# Fitting a Nanobody to HxsD, Edit by Edit

The target is HxsD, the His-Xaa-Ser system protein from Pseudoxanthomonas; the sequence shown may be one domain of it. The binder is a nanobody. No binding has been tested in a laboratory: the structures and the outcomes alike are computed.

Target sequence: MDSIELELDAMFFDVDVIARTAYRYSGDFYVLVKSAGANHVVTLRPRTSDIDMADLAARFQTDACDDRLRAQVALHTGDLQRLLMREALESAEPKGDNRL

Starting design: QVQLVESGGGSVQAGGSLRLSCAASGRTISNYALAWFRQAPGKERENVAVITASGGSTYYAESVKGRFTISRDNAKNTVYLQMNSLKPEDTAVYYCAADQNVIFAFGFDWGYDYWGQGTQVTVSS

Computed backbone of the complex, before any changes:
Amino acid sequence: MDSIELELDAMFFDVDVIARTAYRYSGDFYVLVKSAGANHVVTLRPRTSDIDMADLAARFQTDACDDRLRAQVALHTGDLQRLLMREALESAEPKGDNRL
Amino acid sequence: QVQLVESGGGSVQAGGSLRLSCAASGRTISNYALAWFRQAPGKERENVAVITASGGSTYYAESVKGRFTISRDNAKNTVYLQMNSLKPEDTAVYYCAADQNVIFAFGFDWGYDYWGQGTQVTVSS
């Protein structure tokens, strides 16, 4: 059964993002992700011959970009949330503002 | 290069627990992906658990989720498999595997360069 390979930029995609994306494909595919210098190399082999291979590399790349965006949004939202919480505490009553 | 030696196998009653250890020598494995595989008689070798290189993320086969836990101790250069609620179906030779360049692999064993000799686990009813 044939497989596909694709390369993803290691500076752009961190390893945790690629692993998360790859794991979502593991129900239908055998999955291997390896470091290869400046790139991560992803190999996908369908577990059965009836699995849809159409545009598979593009589908994976799109999902990886989406997962990267989600990871970046989570970081910025967490930072913003901490900043907004700090500003709220600084403007609130000086005493007894401990919520827990 | 890297040599892997499994230990901690043995016989146990169903419902029991075992902890497997895989000690590495030759190089530190702190930046290696590590995995446990098993092979029952007459069956293909299957991936049981994976721990990613430096991130500590873990992944498991559905047949062992909630019962098995993979972990690593980089100071001891060792990877572990804690096996709880063991079933007769878990009877197999268990192998640890390592690779420096694997970020994630699940399904086949073709991604790992280094393998131990295996340790037998037998679960009786």
């Amino acid at each position: 059964m044939d497989s596909i390979e694709l390369e993803l930029d290691a500076m752009f995609f961190d390893v945790d993002v690629i692993a998360r994306t790859a794991y979502r494909y593991s129900g239908d595919f055998y999955v291997l992700v390896k470091s290869a210098g400046a790139n991560h190399v992803v190999t996908l082999r369908p577990r059965t011959s009836d699995i849809d291979m159409a545009d598979l590399a593009a589908r994976f790349q799109t999902d990886a970009c989406d997962d990267r965006l989600r990871a970046q949004v989570a970081l910025h939202t967490g930072d913003l949330q901490r900043l907004l919480m700090r500003e709220a505490l600084e403007s609130a009553e000086p005493k007894g503002d401990n919520r827990l | 290069q890297v040599q892997l030696v499994e230990s901690g196998g043995g016989s146990v009653q169903a419902g029991g627990s075992l902890r497997l250890s895989c000690a590495a020598s030759g190089r530190t494995i702190s930046n290696y992906a590590l995995a446990w595989f098993r092979q029952a008689p007459g069956k293909e070798r299957e991936n049981v658990a994976v721990i990613t290189a430096s991130g500590g993320s873990t992944y498991y086969a559905e047949s062992v989720k909630g019962r098995f836990t993979i972990s690593r101790d980089n100071a001891k250069n060792t990877v572990y498999l804690q096996m709880n609620s063991l079933k007769p179906e878990d009877t197999a030779v268990y192998y640890c595997a390592a690779d420096q360049n694997v970020i994630f692999a699940f399904g086949f064993d073709w991604g790992y360069d280094y393998w131990g000799q295996g340790t037998q686990v037998t679960v009786s009813s």

Residues are numbered sequentially along each chain, not by an antibody scheme. The binder's CDR3 lies along the target strand from Val31 to Ser35, with backbone hydrogen bonds from Asn101, Ile103, Phe104 and Phe106. Phe104 reaches a greasy patch of Ala19, Ala22, Tyr23, Val31 and Val33, while Ile103 sits by Val15 and Val33. Phe108 lies against Tyr30 and Arg45, and Trp110 against Leu32. Beside CDR3, Tyr59 of CDR2 and Lys65 of the framework both meet the target's Tyr23. This design is the first template; each design below is compared with the template of its moment.

## 1. Phe104 to Leu, with Gly107 to Ile

Following Phe104 to Leu and Gly107 to Ile, the target is predicted to be bound worse than by the template, which stays. Both residues are in CDR3. In the template, Phe104 fills the patch around target Tyr23 and Val33, and Gly107 lightly meets Tyr30 and Arg47. The model finds no reliable placement for either replacement. Leu lacks the aromatic ring, which may matter here, but the pair leaves the two effects tangled.

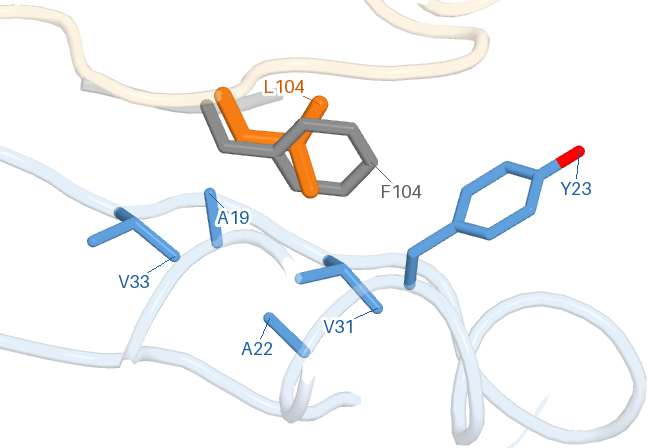
Phe104 to Leu near target residues Ala19, Ala22, Tyr23, Val31 and Val33, with the old side chain gray, the new one orange and the target's residues blue. Here and below, any dashes link polar atoms that lie close in one sampled model; the discussion ignores those that don't recur across predictions.

## 2. Asn101 to Asp, with Gly111 to Ala

The design with Asn101 to Asp and Gly111 to Ala is predicted to bind the target more avidly than the template, and it becomes the new template. In CDR3, residue 101 gives up its backbone hydrogen bond with target Ser35 and keeps only light contact with Lys34 and Ser35. Ala111 still grazes Leu32. Elsewhere, the binder's Tyr59 now rests on target Arg20. Asp's negative charge near Lys34 may help, though neither edit is tested alone.

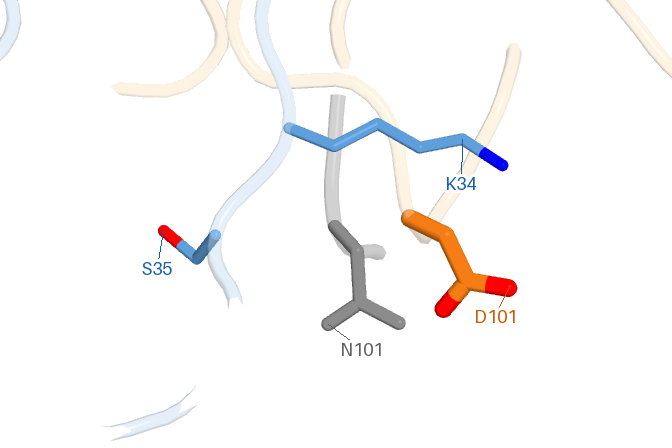
Asn101 to Asp beside target residues Lys34 and Ser35.

## 3. Val102 to Ala, with Ile103 to Glu

The binder is altered in CDR3 by Val102 to Ala and Ile103 to Glu. Its modelled grip on the target is thereby tightened, and both edits join the template. Val102 lies against target Leu32 and Lys34; Ala there makes only slight contact. Ile103 touches Val15, Val33, Lys34, Ser35 and His40, whereas Glu keeps Val15, Val33 and the backbone hydrogen bond with Val33. Contact is lost, so the gain may come from placing a negative charge in the neighborhood of Lys34.

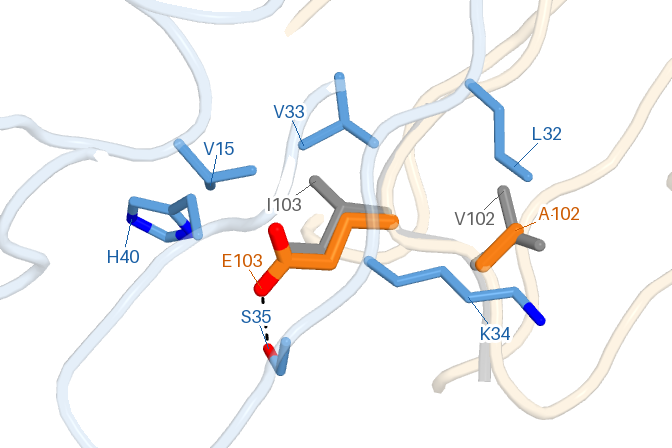
Val102 to Ala and Ile103 to Glu near target residues Val15, Leu32, Val33, Lys34, Ser35 and His40.

## 4. Ser54 to Gly, with Gly107 to Lys

Seemingly, the predicted affinity of the design with Ser54 to Gly and Gly107 to Lys is far lower than the template's, so neither edit is kept. Ser54, in CDR2, lightly meets target Asp16; Gly107, in CDR3, does the same with Tyr30 and Arg47. Neither replacement settles into a dependable modelled position. Lys brings bulk and a positive charge close to Arg47, a plausible source of trouble, but the pair does not separate the two edits.

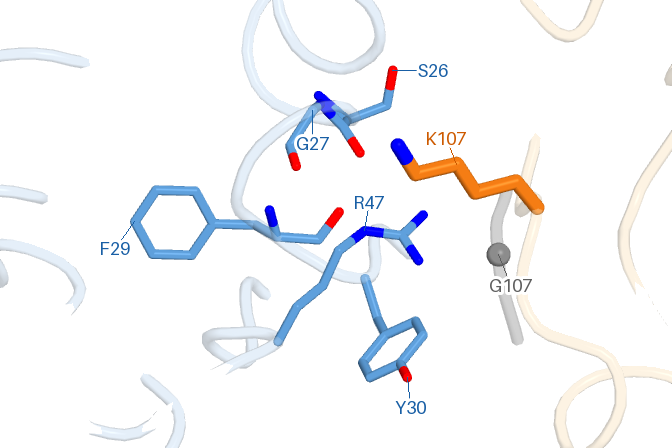
Gly107 to Lys, laid onto the earlier design's pose, near target residues Ser26, Gly27, Phe29, Tyr30 and Arg47.

## 5. Glu103 to Ile

A comment on Glu103 to Ile: it seems to hurt binding, by the model's prediction, and the template keeps Glu. This edit returns one CDR3 residue to its starting identity and changes nothing else. Ile regains contact with target Lys34 and Ser35 while holding Val15, Val33 and the backbone hydrogen bond. More contact does not bring a better prediction, which fits the idea that Glu's charge is what suits this spot.

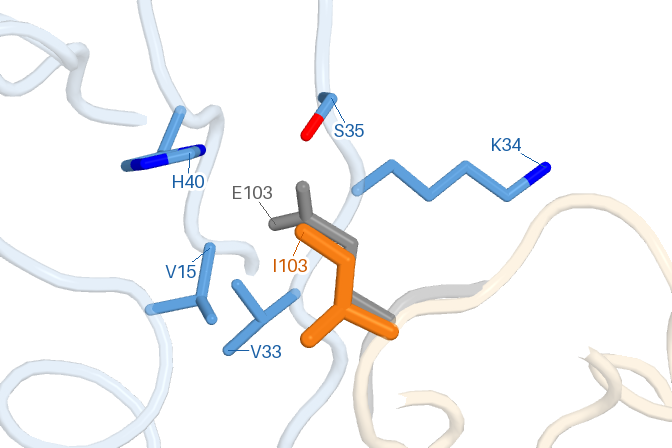
Glu103 to Ile among target residues Val15, Val33, Lys34, Ser35 and His40.

## 6. Gly107 to Ile

Predicted binding of the target after Gly107 to Ile deteriorates severely, and the template is unchanged. Here the CDR3 edit stands alone. Gly107 makes only slight contact with target Tyr30 and Arg47, and the model cannot place Ile there with confidence. Gly has no side chain, so added bulk may simply not be tolerated at this point in the loop.

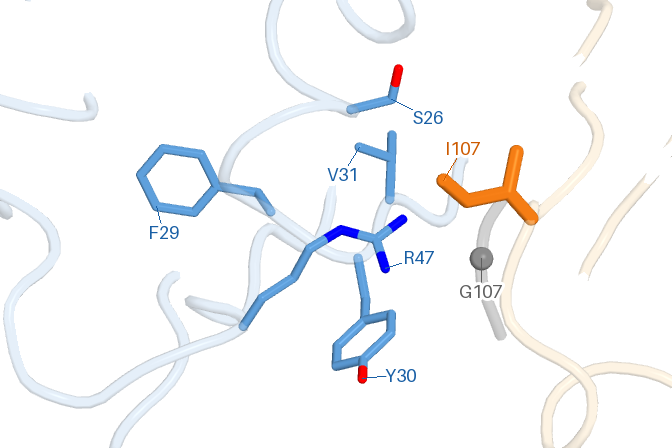
Gly107 to Ile, laid onto the earlier design's pose, near target residues Ser26, Phe29, Tyr30, Val31 and Arg47.

## 7. Asp101 to Asn, with Glu103 to Ile

Following Asp101 to Asn and Glu103 to Ile, the target is expected to be bound worse than by the template, which carries on. Both CDR3 residues revert to their starting identities. Asn101 grazes target Lys34 and Ser35, where Asp grazes Lys34 alone; Ile103 again gains contact with Lys34 and Ser35. The pair removes two negative charges near Lys34, a likely cost. Because Glu103 to Ile is already unfavorable alone, the share of Asp101 stays unknown.

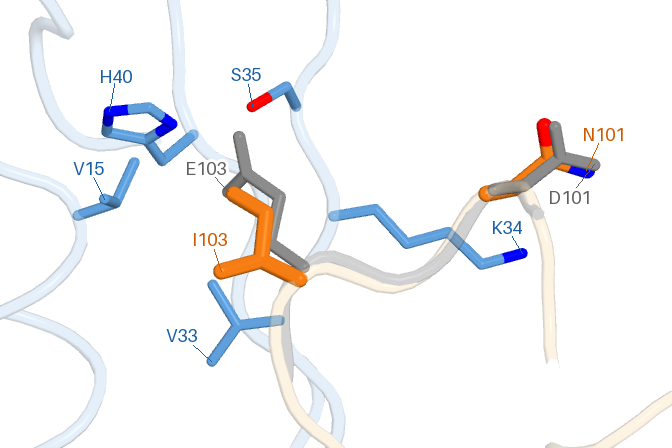
Asp101 to Asn and Glu103 to Ile near target residues Val15, Val33, Lys34, Ser35 and His40.

## 8. Glu103 to Tyr, with Phe106 to Leu

The design with Glu103 to Tyr and Phe106 to Leu is predicted to bind the target much less avidly than the template, which remains. In CDR3, Tyr103 reaches target Asp16 and Ala19 and hydrogen-bonds to Asp16. Leu106 keeps Phe's contacts with Tyr23 and Ser26 and its backbone hydrogen bond with Val31. Meanwhile, the binder's Tyr59 loses its contacts with Ala19 and Arg20, including a hydrogen bond to Arg20's backbone. That loss may outweigh the new bond, but which edit causes it is unclear.

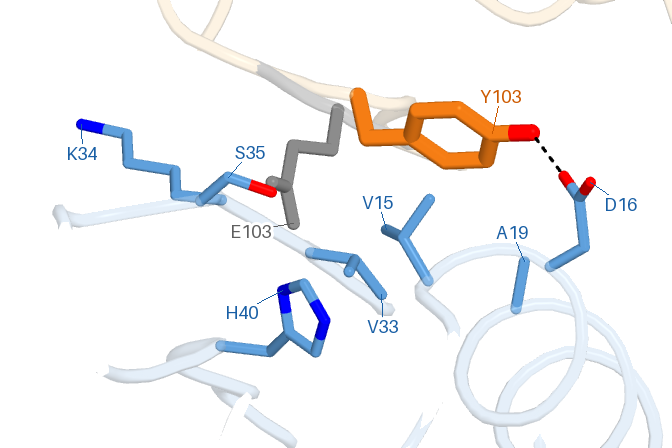
Glu103 to Tyr near target residues Val15, Asp16, Ala19, Val33, Lys34, Ser35 and His40.

## 9. Gly56 to Ile, with Glu103 to Ser

The binder is altered by Gly56 to Ile in CDR2 and Glu103 to Ser in CDR3. Its computed grip on the target is thereby loosened, and the template stands. Ile56 now lies against target Asp16, which Gly only grazes. Ser103 keeps Val15, Val33 and the backbone hydrogen bond, and adds a hydrogen bond to Ser35. A greasy side chain against a charged Asp is a poor match and may contribute, as may the loss of Glu's charge.

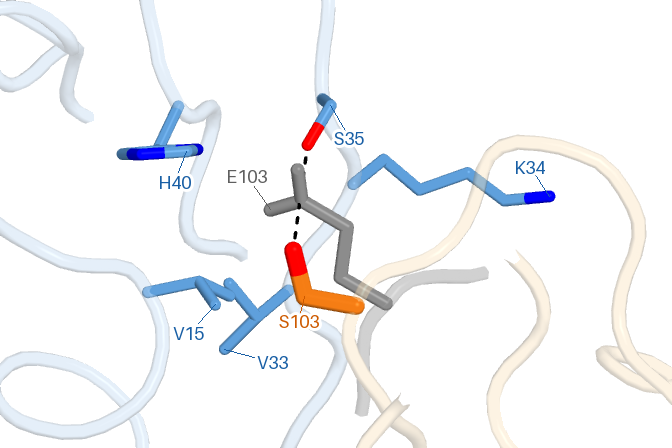
Glu103 to Ser near target residues Val15, Val33, Lys34, Ser35 and His40.

## 10. Phe106 to Asp

Seemingly, the predicted affinity of the Phe106 to Asp design is far lower than the template's, and the edit is dropped. Phe106, in CDR3, rests against target Tyr23 and Ser26 and shares a backbone hydrogen bond with Val31. With Asp, the model gives no trustworthy position for the residue. Swapping a large aromatic ring for a small charged group probably forfeits the packing against Tyr23.

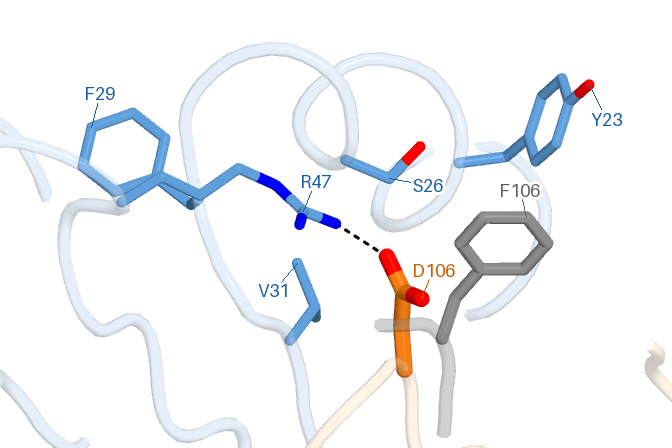
Phe106 to Asp near target residues Tyr23, Ser26, Phe29, Val31 and Arg47.

## 11. Trp110 to Glu

A comment on Trp110 to Glu: it seems to help binding, according to the prediction, and the edit enters the template. In the previous template, Trp110 of CDR3 lies against target Arg45. Glu forms a salt bridge with that same Arg45. Opposite charges attract, so Glu likely makes better use of this neighbor than an uncharged ring does.

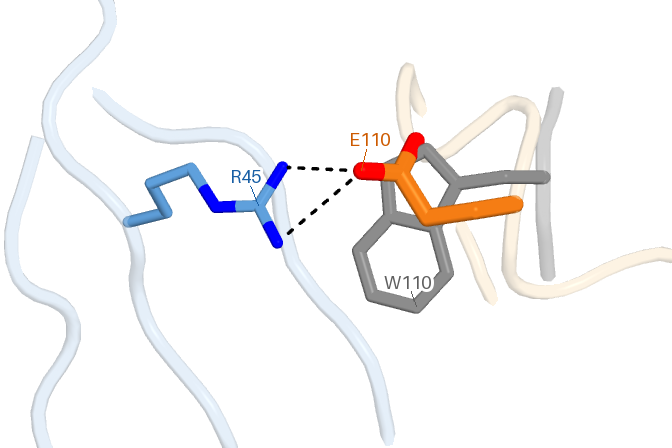
Trp110 to Glu beside target residue Arg45.

## 12. Ala105 to Glu, with Phe108 to Trp

Predicted binding of the target after Ala105 to Glu and Phe108 to Trp deteriorates, and the template is kept. Both residues are in CDR3. Residue 105 meets target Leu32 before and after. Residue 108 touches Tyr30, Val31, Leu32, Thr43 and Arg45, whether Phe or Trp. The contacts therefore do not explain the result, and nothing shows which edit is responsible.

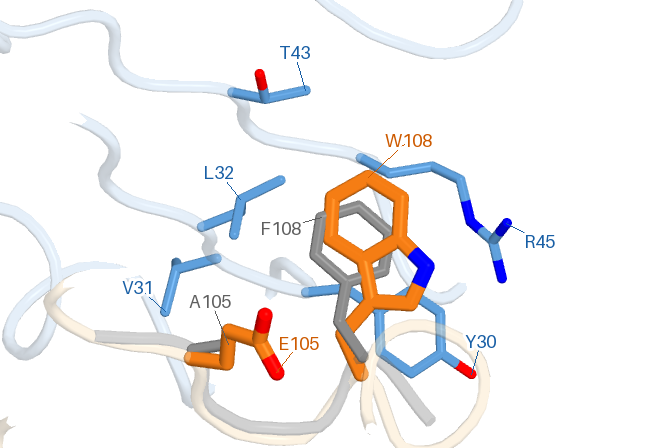
Ala105 to Glu and Phe108 to Trp near target residues Tyr30, Val31, Leu32, Thr43 and Arg45.

## 13. Ala33 to Leu

Following Ala33 to Leu, the target is predicted to be bound far better than by the template, and this design takes over that role. Residue 33, in CDR1, has no steady contact with the target before or after, so any benefit must be indirect. Lys65 now also rests against target Tyr23, and Glu103 gains Lys34 and Ser35 while moving away from the like-charged Asp16. In exchange, Ser54 loses a hydrogen bond to Asp16, and Tyr59 loses one to Arg20's backbone. Leu's extra bulk may shift the binder's own loops, but the contacts do not prove it.

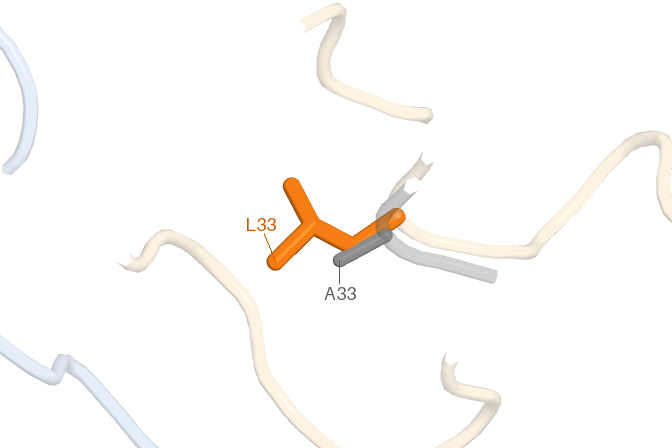
Ala33 to Leu within the binder, with no target residue close enough to be drawn.

## 14. Tyr59 to Asp

The Tyr59 to Asp design is predicted to bind the target much less avidly than the template, which is retained. Tyr59, in CDR2, covers target Ala19 and Tyr23; Asp reaches only Tyr23. The binder's Ser57 gains a hydrogen bond to Asp16, but Phe104 loses contact with Tyr23 and Phe108 with Thr43. A small charged group is probably a poor substitute for an aromatic ring on this surface.

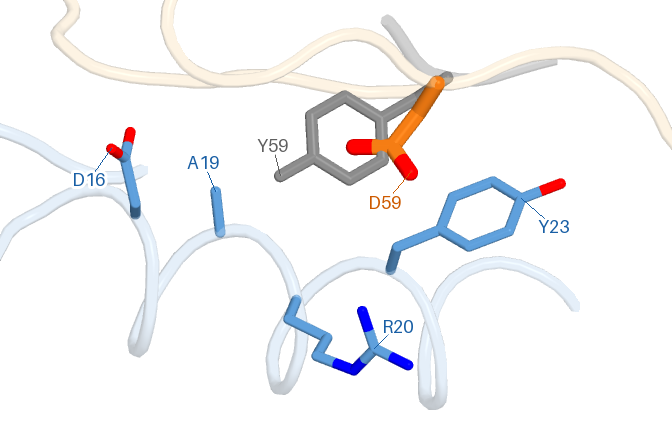
Tyr59 to Asp near target residues Asp16, Ala19, Arg20 and Tyr23.

## 15. Glu103 to Tyr, with Ala105 to Tyr

The binder is altered in CDR3 by Glu103 to Tyr and Ala105 to Tyr. Its predicted grip on the target is thereby greatly loosened, and the template holds. Glu103 touches target Lys34 and hydrogen-bonds to His40 and to Ser35's backbone; Tyr gives these up for Ala19 and Asp16, with a hydrogen bond to the latter. Tyr105 still meets Leu32, and Phe108 loses Thr43. Losing Glu's charge beside Lys34 may be costly, though the role of residue 105 is not isolated.

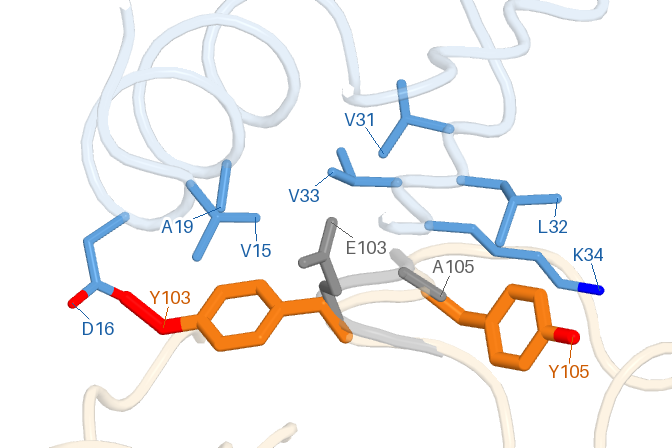
Glu103 to Tyr and Ala105 to Tyr near target residues Val15, Asp16, Ala19, Val31, Leu32, Val33 and Lys34.

## 16. Gly55 to Val, with Phe106 to Leu

Seemingly, the predicted affinity of the design with Gly55 to Val and Phe106 to Leu is far lower than the template's, and the template is unchanged. Val55, in CDR2, still only grazes target Asp16. Leu106, in CDR3, keeps contact with Tyr23 and Ser26 and the backbone hydrogen bond with Val31. Ser57 gains a hydrogen bond to Asp16, yet Phe104 loses Tyr23 and Val31, and Ala105 loses Leu32. This loss of greasy contact may explain the drop, but either edit could cause it.

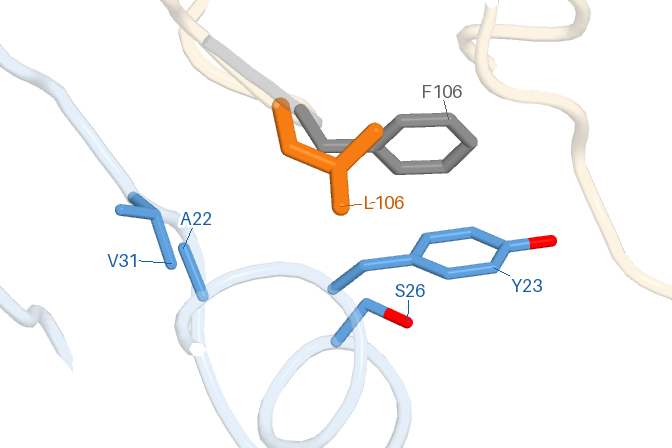
Phe106 to Leu near target residues Ala22, Tyr23, Ser26 and Val31.

## The best design

The best design is the one completed by Ala33 to Leu. It also carries Asn101 to Asp, Val102 to Ala, Ile103 to Glu, Trp110 to Glu and Gly111 to Ala, and is predicted to bind far better than the starting design.

Best design: QVQLVESGGGSVQAGGSLRLSCAASGRTISNYLLAWFRQAPGKERENVAVITASGGSTYYAESVKGRFTISRDNAKNTVYLQMNSLKPEDTAVYYCAADQDAEFAFGFDEAYDYWGQGTQVTVSS

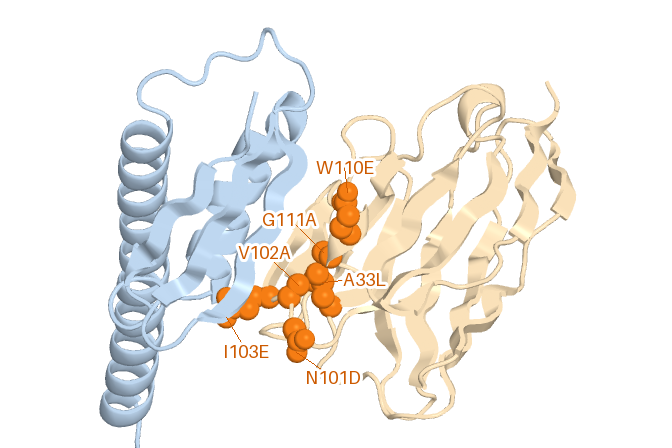
The whole final complex, with the target pale blue, the binder pale orange and the side chains that differ from the start shown as orange spheres.

## What this target wants from a binder

The predictions favor a CDR3 that runs along the target strand from Val31 to Ser35 and combines aromatic packing with well-placed negative charge. Glu suits position 103, near Lys34 and His40: Ile is predicted to be worse there on its own, and Tyr and Ser fare no better in pairs. Glu also suits position 110, where it meets Arg45.

Aromatic side chains are favored at 59 and 106, around Tyr23; Asp at either position is predicted to be very costly. Leu at 106 appears only in unfavorable pairs, so its own effect is uncertain. Phe104 and Phe108 make broad contacts worth keeping, though no edit tests either alone.

Position 107 favors Gly. Ile fails there by itself in the predictions, and Lys does so in a pair. Bulk at 55, 56 or 105 is a risk rather than a proven fault, since those edits always came with others. Asp101, Ala102 and Ala111 likewise arrived in favorable pairs, so their separate worth is unknown.

Leu33 is a reminder to look beyond the interface: a residue that never steadily touches the target can still bring a large predicted gain. And more contacts, or one new hydrogen bond, do not guarantee a better prediction.